Designing a minibinder against an excisionase family protein

The target is an excisionase family DNA binding domain-containing protein from Enterococcaceae, possibly a single domain of it.

Target sequence: MLSVEQLAQELNVTTRTIRNYLKEGKIKGTKIGGQWRFSERDIYDFLGKSDDIIVKNTAIESYVKDVPQNNEGLVTLTFSLNTESDIEFVKNKILKHFNSVYGSNQQNKSFEYQLLPRNLVRITLIGPHAYILNFGNWLTNFIELSIQNYQE

Starting design, an 89-residue minibinder: SYLKEILNALAAREIVKIYISNVKSSEDMLRVIDSLQKRGGKIKYIRPFENKDGKLVLVLSVERRGIPPKGKVKKIIIPKAEELLKELN

All structures and binding outcomes here are computed predictions, not measurements.

The starting design sits with its second strand along the edge of a target strand, binder Lys44 and Ile46 forming backbone hydrogen bonds with target Leu115 and Tyr113. Alongside, the binder's second helix rests Met29 against target Phe98, and Leu30 and Ile33 against target Leu95. Polar contacts surround this patch, including hydrogen bonds from binder Ser26 to target Asn99 and Gln106, and a salt bridge from binder Lys42 to target Glu84. Each round alters the working design, meaning the best binder so far.

1. The first round changes lysine 17 to methionine and isoleucine 43 to lysine. The predicted summary: a large setback. In the starting design, Lys17 only grazes target Val55, while Ile43, on the second strand, lies against target Lys91. The variant cannot be placed with confidence. Putting a positive charge beside that target lysine may be unfavorable, but the two substitutions are not tested separately. Neither is kept.

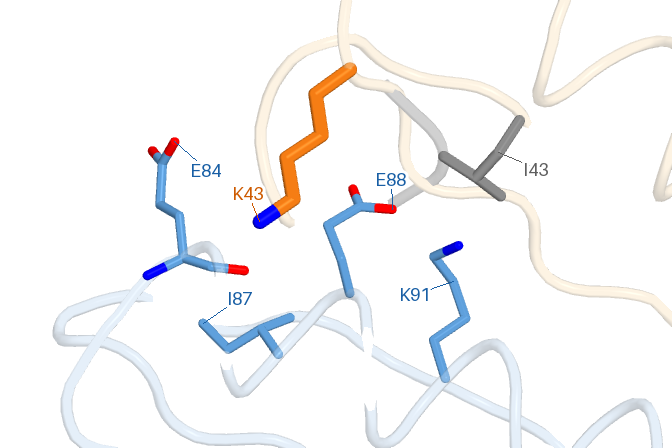
Isoleucine 43 to lysine, overlaid on the earlier pose, with the old side chain gray, the new one orange, and target Glu84, Ile87, Glu88 and Lys91 blue. Each close-up shows one of several predicted models, with close polar atoms joined by dashes; a bond that most other predictions lack is treated as absent in the text.

2. As far as predicted binding goes, aspartate 53 to alanine is beneficial. This loop aspartate has no stable partner, whereas alanine touches target Gln9 and forms a backbone hydrogen bond with it. The pose shifts, bringing binder Asn51 to target Glu10 and binder Tyr19 to target Leu47, although binder Met29 leaves target Phe98. Removing a negative charge plausibly lets the loop approach the acidic Glu10. Ala53 joins the working design.

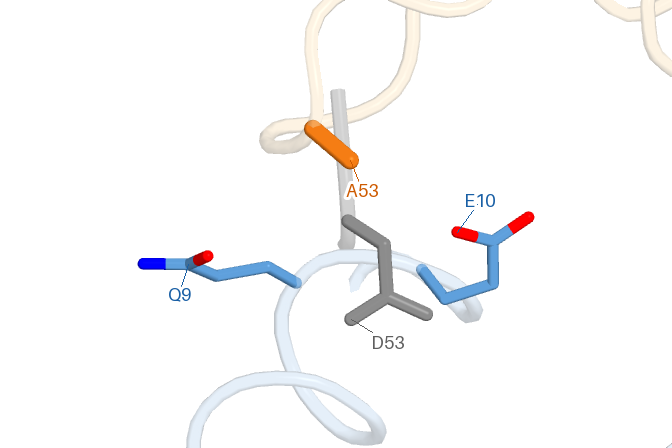
Aspartate 53 to alanine near target Gln9 and Glu10, with the old binder overlaid on the new pose.

3. If isoleucine 33 to valine and asparagine 51 to aspartate are introduced, binding is expected to weaken. The shorter valine scarcely reaches target Leu95, and position 51 loses its hydrogen bond to the backbone of target Glu10 and its contact with target Asn12. Looser hydrophobic packing and repulsion between acids could each contribute. Both substitutions are dropped.

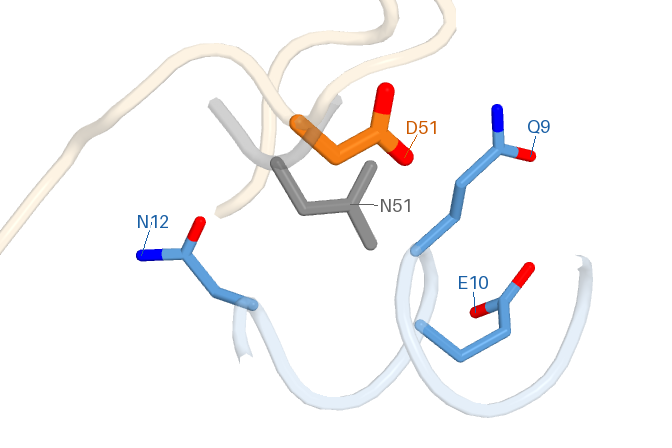
Asparagine 51 to aspartate, with target Gln9, Glu10 and Asn12.

4. Here is how proline 79 to glutamate fares: it is predicted to bind far worse. The proline sits in a loop against target Tyr44, and with glutamate no reliable pose emerges. Proline rings pack well on aromatic faces and restrain the backbone, so a flexible, charged replacement may sacrifice both advantages. Pro79 stays.

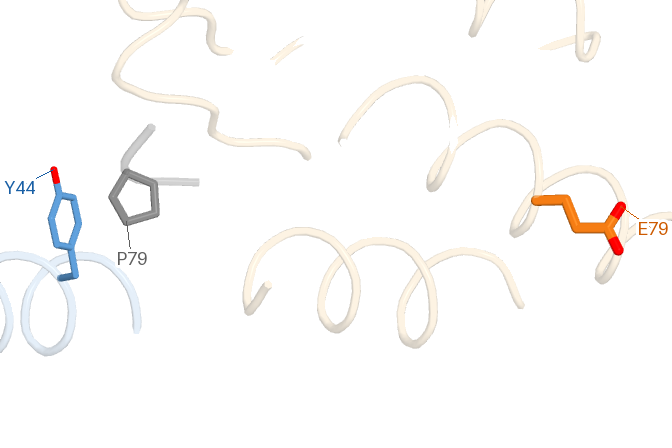
Proline 79 to glutamate, overlaid on the earlier pose beside target Tyr44.

5. For lysine 44 to leucine with proline 48 to phenylalanine, the summary is a predicted improvement. Position 44 keeps its backbone bond to target Leu115 but no longer packs against it. Pro48 touches target Phe98 and Phe111; phenylalanine instead lies against target Phe98 and Gln106 and pairs its backbone with Phe111. Binder Ser26 and Met29 also settle onto Phe98. Proline lacks an amide hydrogen, so replacing it may extend the strand pairing, though the credit belongs to the pair. Both are carried forward.

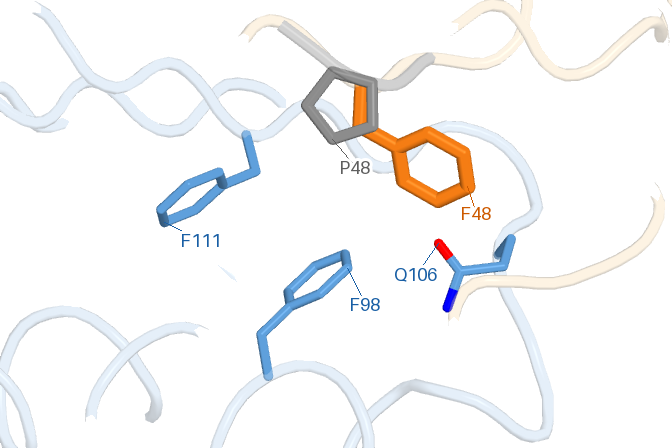
Proline 48 to phenylalanine, with target Phe98, Gln106 and Phe111.

6. In terms of modelled binding, glutamine 37 to arginine with arginine 47 to serine is detrimental. Binder Gln37, on the second helix, hydrogen bonds to target Lys91 and Asn92, while arginine only brushes target Glu88 and Lys91. On the strand, Ser47 gives up hydrogen bonds to target Asn57 and Ser62 and packing against target Ala59 and Glu112. Either loss could matter, and the working design stands.

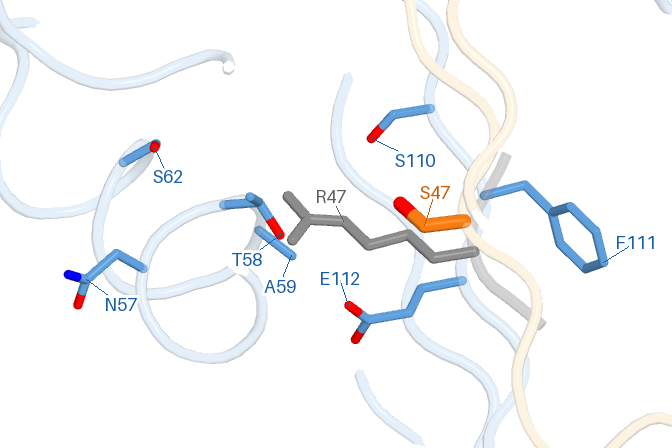
Arginine 47 to serine, with target Asn57, Ala59, Ser62, Phe111 and Glu112.

7. If phenylalanine 48 to methionine is introduced, predicted binding stays about the same. Methionine retains the contact with target Phe98 and the backbone bond to target Phe111, and leans on Phe111 in place of target Gln106. This suggests that a hydrophobic residue able to pair its backbone suffices, aromatic or not. Phe48 remains.

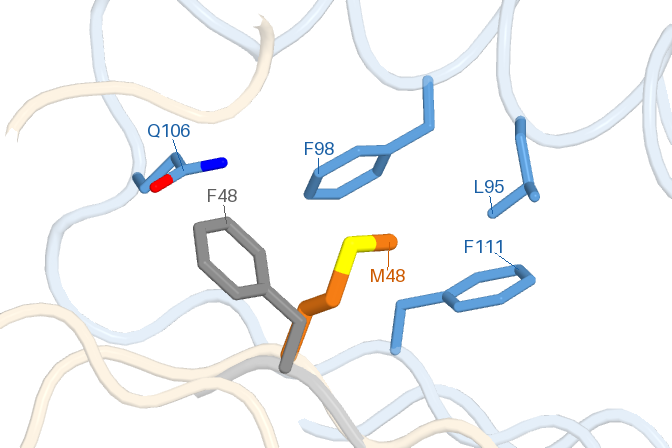
Phenylalanine 48 to methionine, with target Leu95, Phe98, Gln106 and Phe111.

8. Now take the isoleucine 46 to glutamate variant: its computed binding is far worse. Isoleucine lies against target Leu95 and Tyr113. With glutamate the pose shifts, the backbone bond moves from target Tyr113 to Leu115, and the Leu95 contact disappears. A new salt bridge to target Lys91 apparently cannot repay the cost of putting charge in a hydrophobic patch. Ile46 is retained.

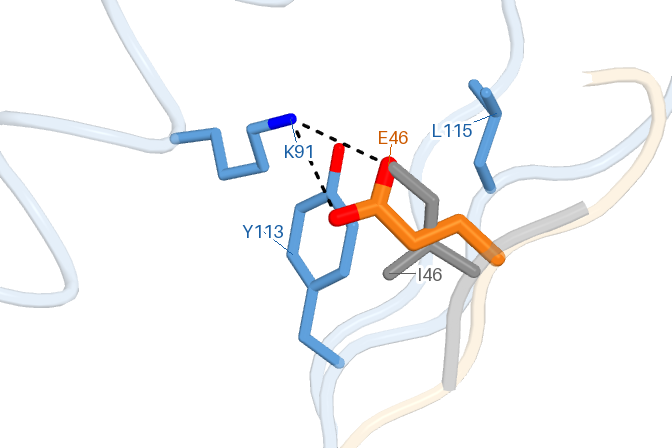
Isoleucine 46 to glutamate near target Lys91, Tyr113 and Leu115, with the old binder overlaid on the new pose.

9. The predicted summary for lysine 55 to tyrosine: a large setback. From the third strand, lysine rests on target Glu10 and forms a salt bridge with it. The tyrosine variant has no dependable pose, so lost charge pairing and added bulk are only possible explanations. The working design keeps lysine.

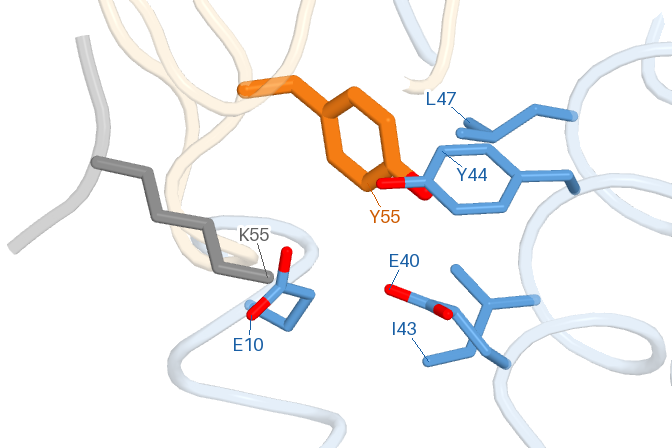
Lysine 55 to tyrosine, overlaid on the earlier pose near target Glu10, Glu40, Ile43, Tyr44 and Leu47.

10. As far as predicted binding goes, lysine 17 to tyrosine with serine 26 to glutamine is neutral. On the first strand, position 17 trades packing against target Val55 for a hydrogen bond to its backbone. Gln26 still touches target Phe98 and Asn99, but its hydrogen bond moves from Asn99 to the backbone of target Tyr102. These exchanges seem to balance, and neither is adopted.

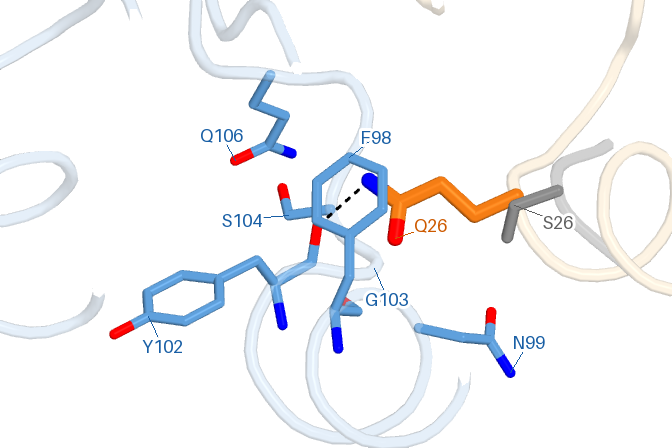
Serine 26 to glutamine, with target Phe98, Asn99, Tyr102 and Gly103.

11. If serine 26 to lysine and isoleucine 77 to valine are introduced, binding is expected to change little. Like glutamine, Lys26 stays against target Phe98 and Asn99 and bonds to the backbone of target Tyr102. On the fourth strand, the smaller Val77 holds target Leu47 but loses target Tyr44. Both positions appear tolerant, unless their effects cancel. The working design is unchanged.

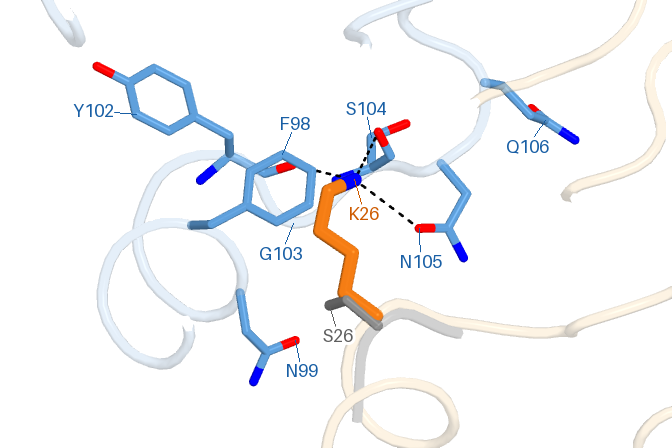
Serine 26 to lysine, with target Phe98, Asn99, Tyr102 and Gln106.

12. Here is how serine 26 to tyrosine with isoleucine 46 to tyrosine fares: it is predicted to bind far worse. Tyr26 loses serine's hydrogen bond to target Asn99. Tyr46 keeps isoleucine's contacts and adds target Lys91 and Phe111, yet binder Met29 leaves target Phe98 and binder Arg47 releases target Ser62. A large ring may crowd the middle of the interface, although neither tyrosine is tested alone. Both are discarded.

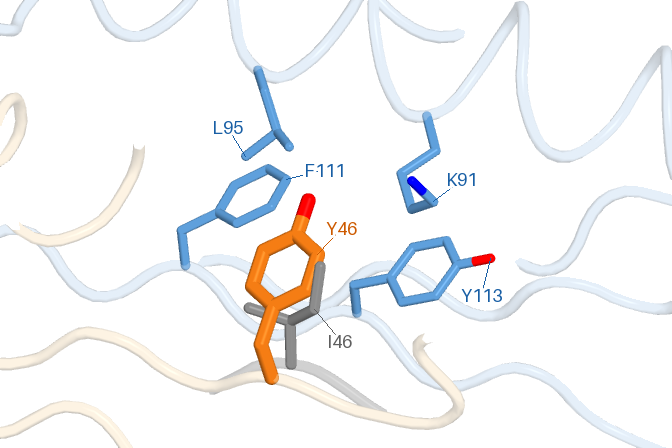
Isoleucine 46 to tyrosine, with target Lys91, Leu95, Phe111 and Tyr113.

13. For leucine 56 to asparagine, the computed summary is a neutral change. Leucine, on the third strand, packs against target Gln106, which asparagine hardly reaches. This contact with a polar loop residue probably contributes little. Leu56 stays.

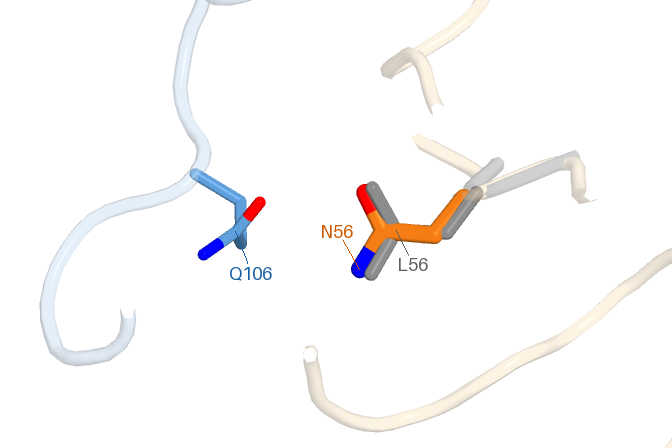
Leucine 56 to asparagine, beside target Gln106.

14. For modelled binding, lysine 52 to glutamine is neutral. This loop position loses its salt bridge to target Asp66 and gains a hydrogen bond to target Asn12, while its backbone bonds with target Gln9 and Asn12 persist. The backbone may matter more than the charge here. Lys52 is kept.

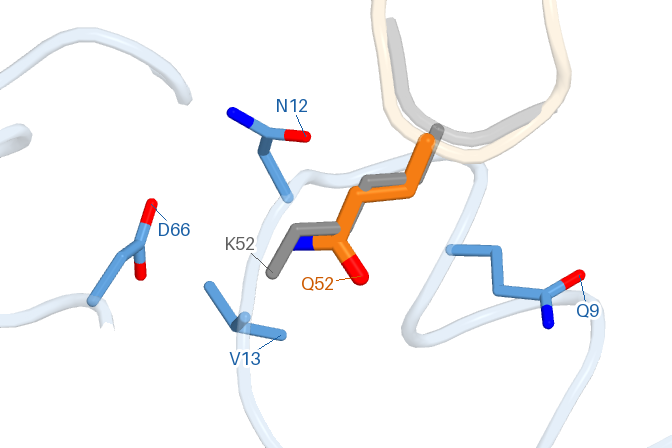
Lysine 52 to glutamine, with target Gln9, Asn12, Val13 and Asp66.

15. If arginine 47 to isoleucine is introduced, predicted binding again stays about level. Isoleucine forfeits the hydrogen bonds to target Asn57 and Ser62 but preserves packing against target Ala59 and Glu112. Those bonds therefore look dispensable, and the setback in round 6 may reflect lost packing or the substitution at binder position 37. Arg47 remains.

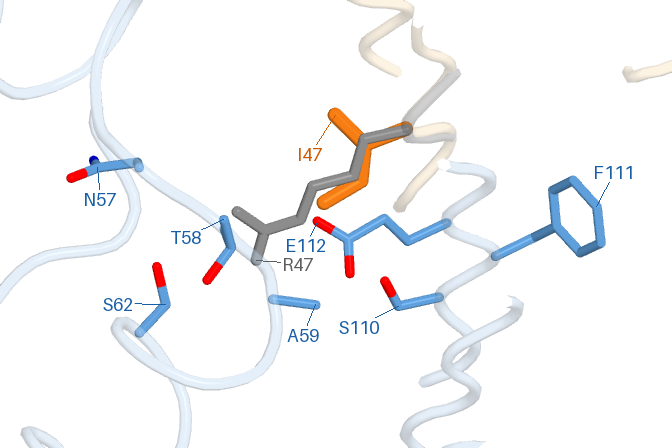
Arginine 47 to isoleucine, with target Asn57, Ala59, Ser62 and Glu112.

16. Now take the serine 26 to threonine variant: it is expected to bind about equally well. Threonine keeps a hydroxyl and the hydrogen bond to target Asn99, and adds packing against target Gly103 and Gln106, while binder Glu27 loses a hydrogen bond to Asn99. The extra methyl group seems to fit without net benefit, and Ser26 stays.

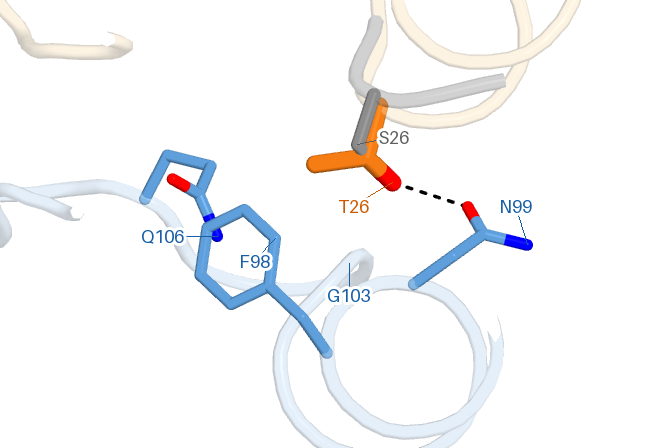
Serine 26 to threonine, with target Phe98, Asn99, Gly103 and Gln106.

17. The predicted summary for valine 59 to glutamine: an improvement. On the third strand, valine only grazes target Ile54, and glutamine only grazes target Ile53 and Ile54. Elsewhere, binder Lys75 gains contact with Ile54 and binder Ala53 loses contact with target Glu10. These small changes do not clearly explain the gain. Gln59 enters the working design.

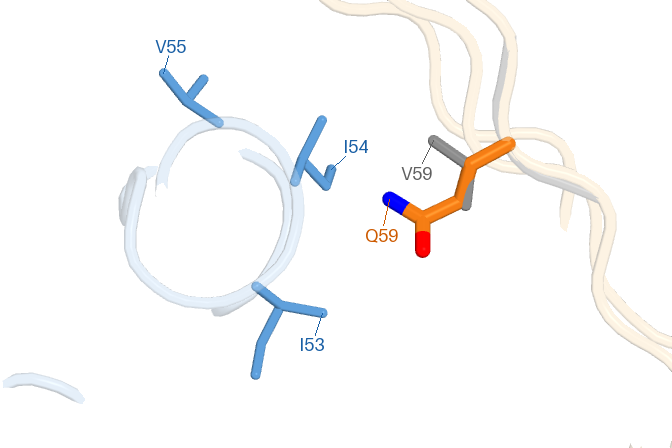
Valine 59 to glutamine, with target Ile53, Ile54 and Val55.

The best design overall is that of round 17, combining lysine 44 to leucine, proline 48 to phenylalanine, aspartate 53 to alanine and valine 59 to glutamine. It is predicted to bind far better than the start, with a confidently modelled interface.

Final sequence: SYLKEILNALAAREIVKIYISNVKSSEDMLRVIDSLQKRGGKILYIRFFENKAGKLVLQLSVERRGIPPKGKVKKIIIPKAEELLKELN

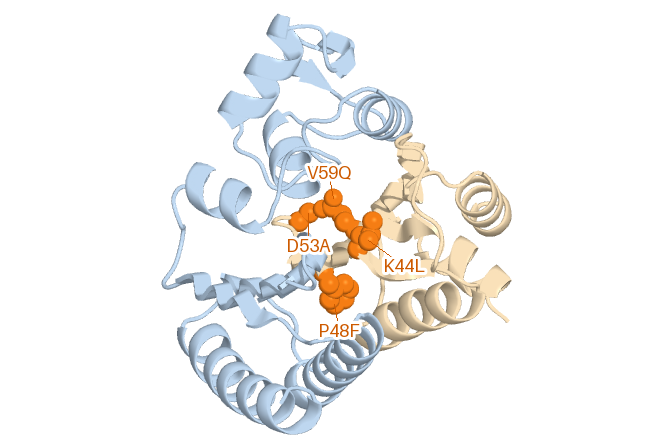
The whole final complex, with the target pale blue, the binder pale orange, and side chains that differ from the start as orange spheres.

What does this target want from a binder? The predictions favor a strand, binder positions 44 to 50, whose backbone pairs with the target strand running from Lys109 to Leu115. They favor isoleucine at binder position 46 and a hydrophobic residue with a free backbone amide, phenylalanine or methionine, at 48. Together with binder Met29, Leu30 and Ile33, these cover target Leu95 and Phe98.

Around that center, the predictions favor binder Asn51, Ala53 and a positively charged Lys55 near target Gln9 and Glu10, and binder Pro79 against target Tyr44. Glutamine is preferred to valine at binder position 59, for unclear reasons. Binder positions 26, 47, 52 and 56 allow some variety.

On the binder, the predictions argue against acidic residues at 46, 53 and 79, and against tyrosine at 55. Lysine at 43, tyrosine at 46, serine at 47 and aspartate at 51 also warrant caution, as do the substitutions that accompany them, since each of these setbacks belongs to a pair.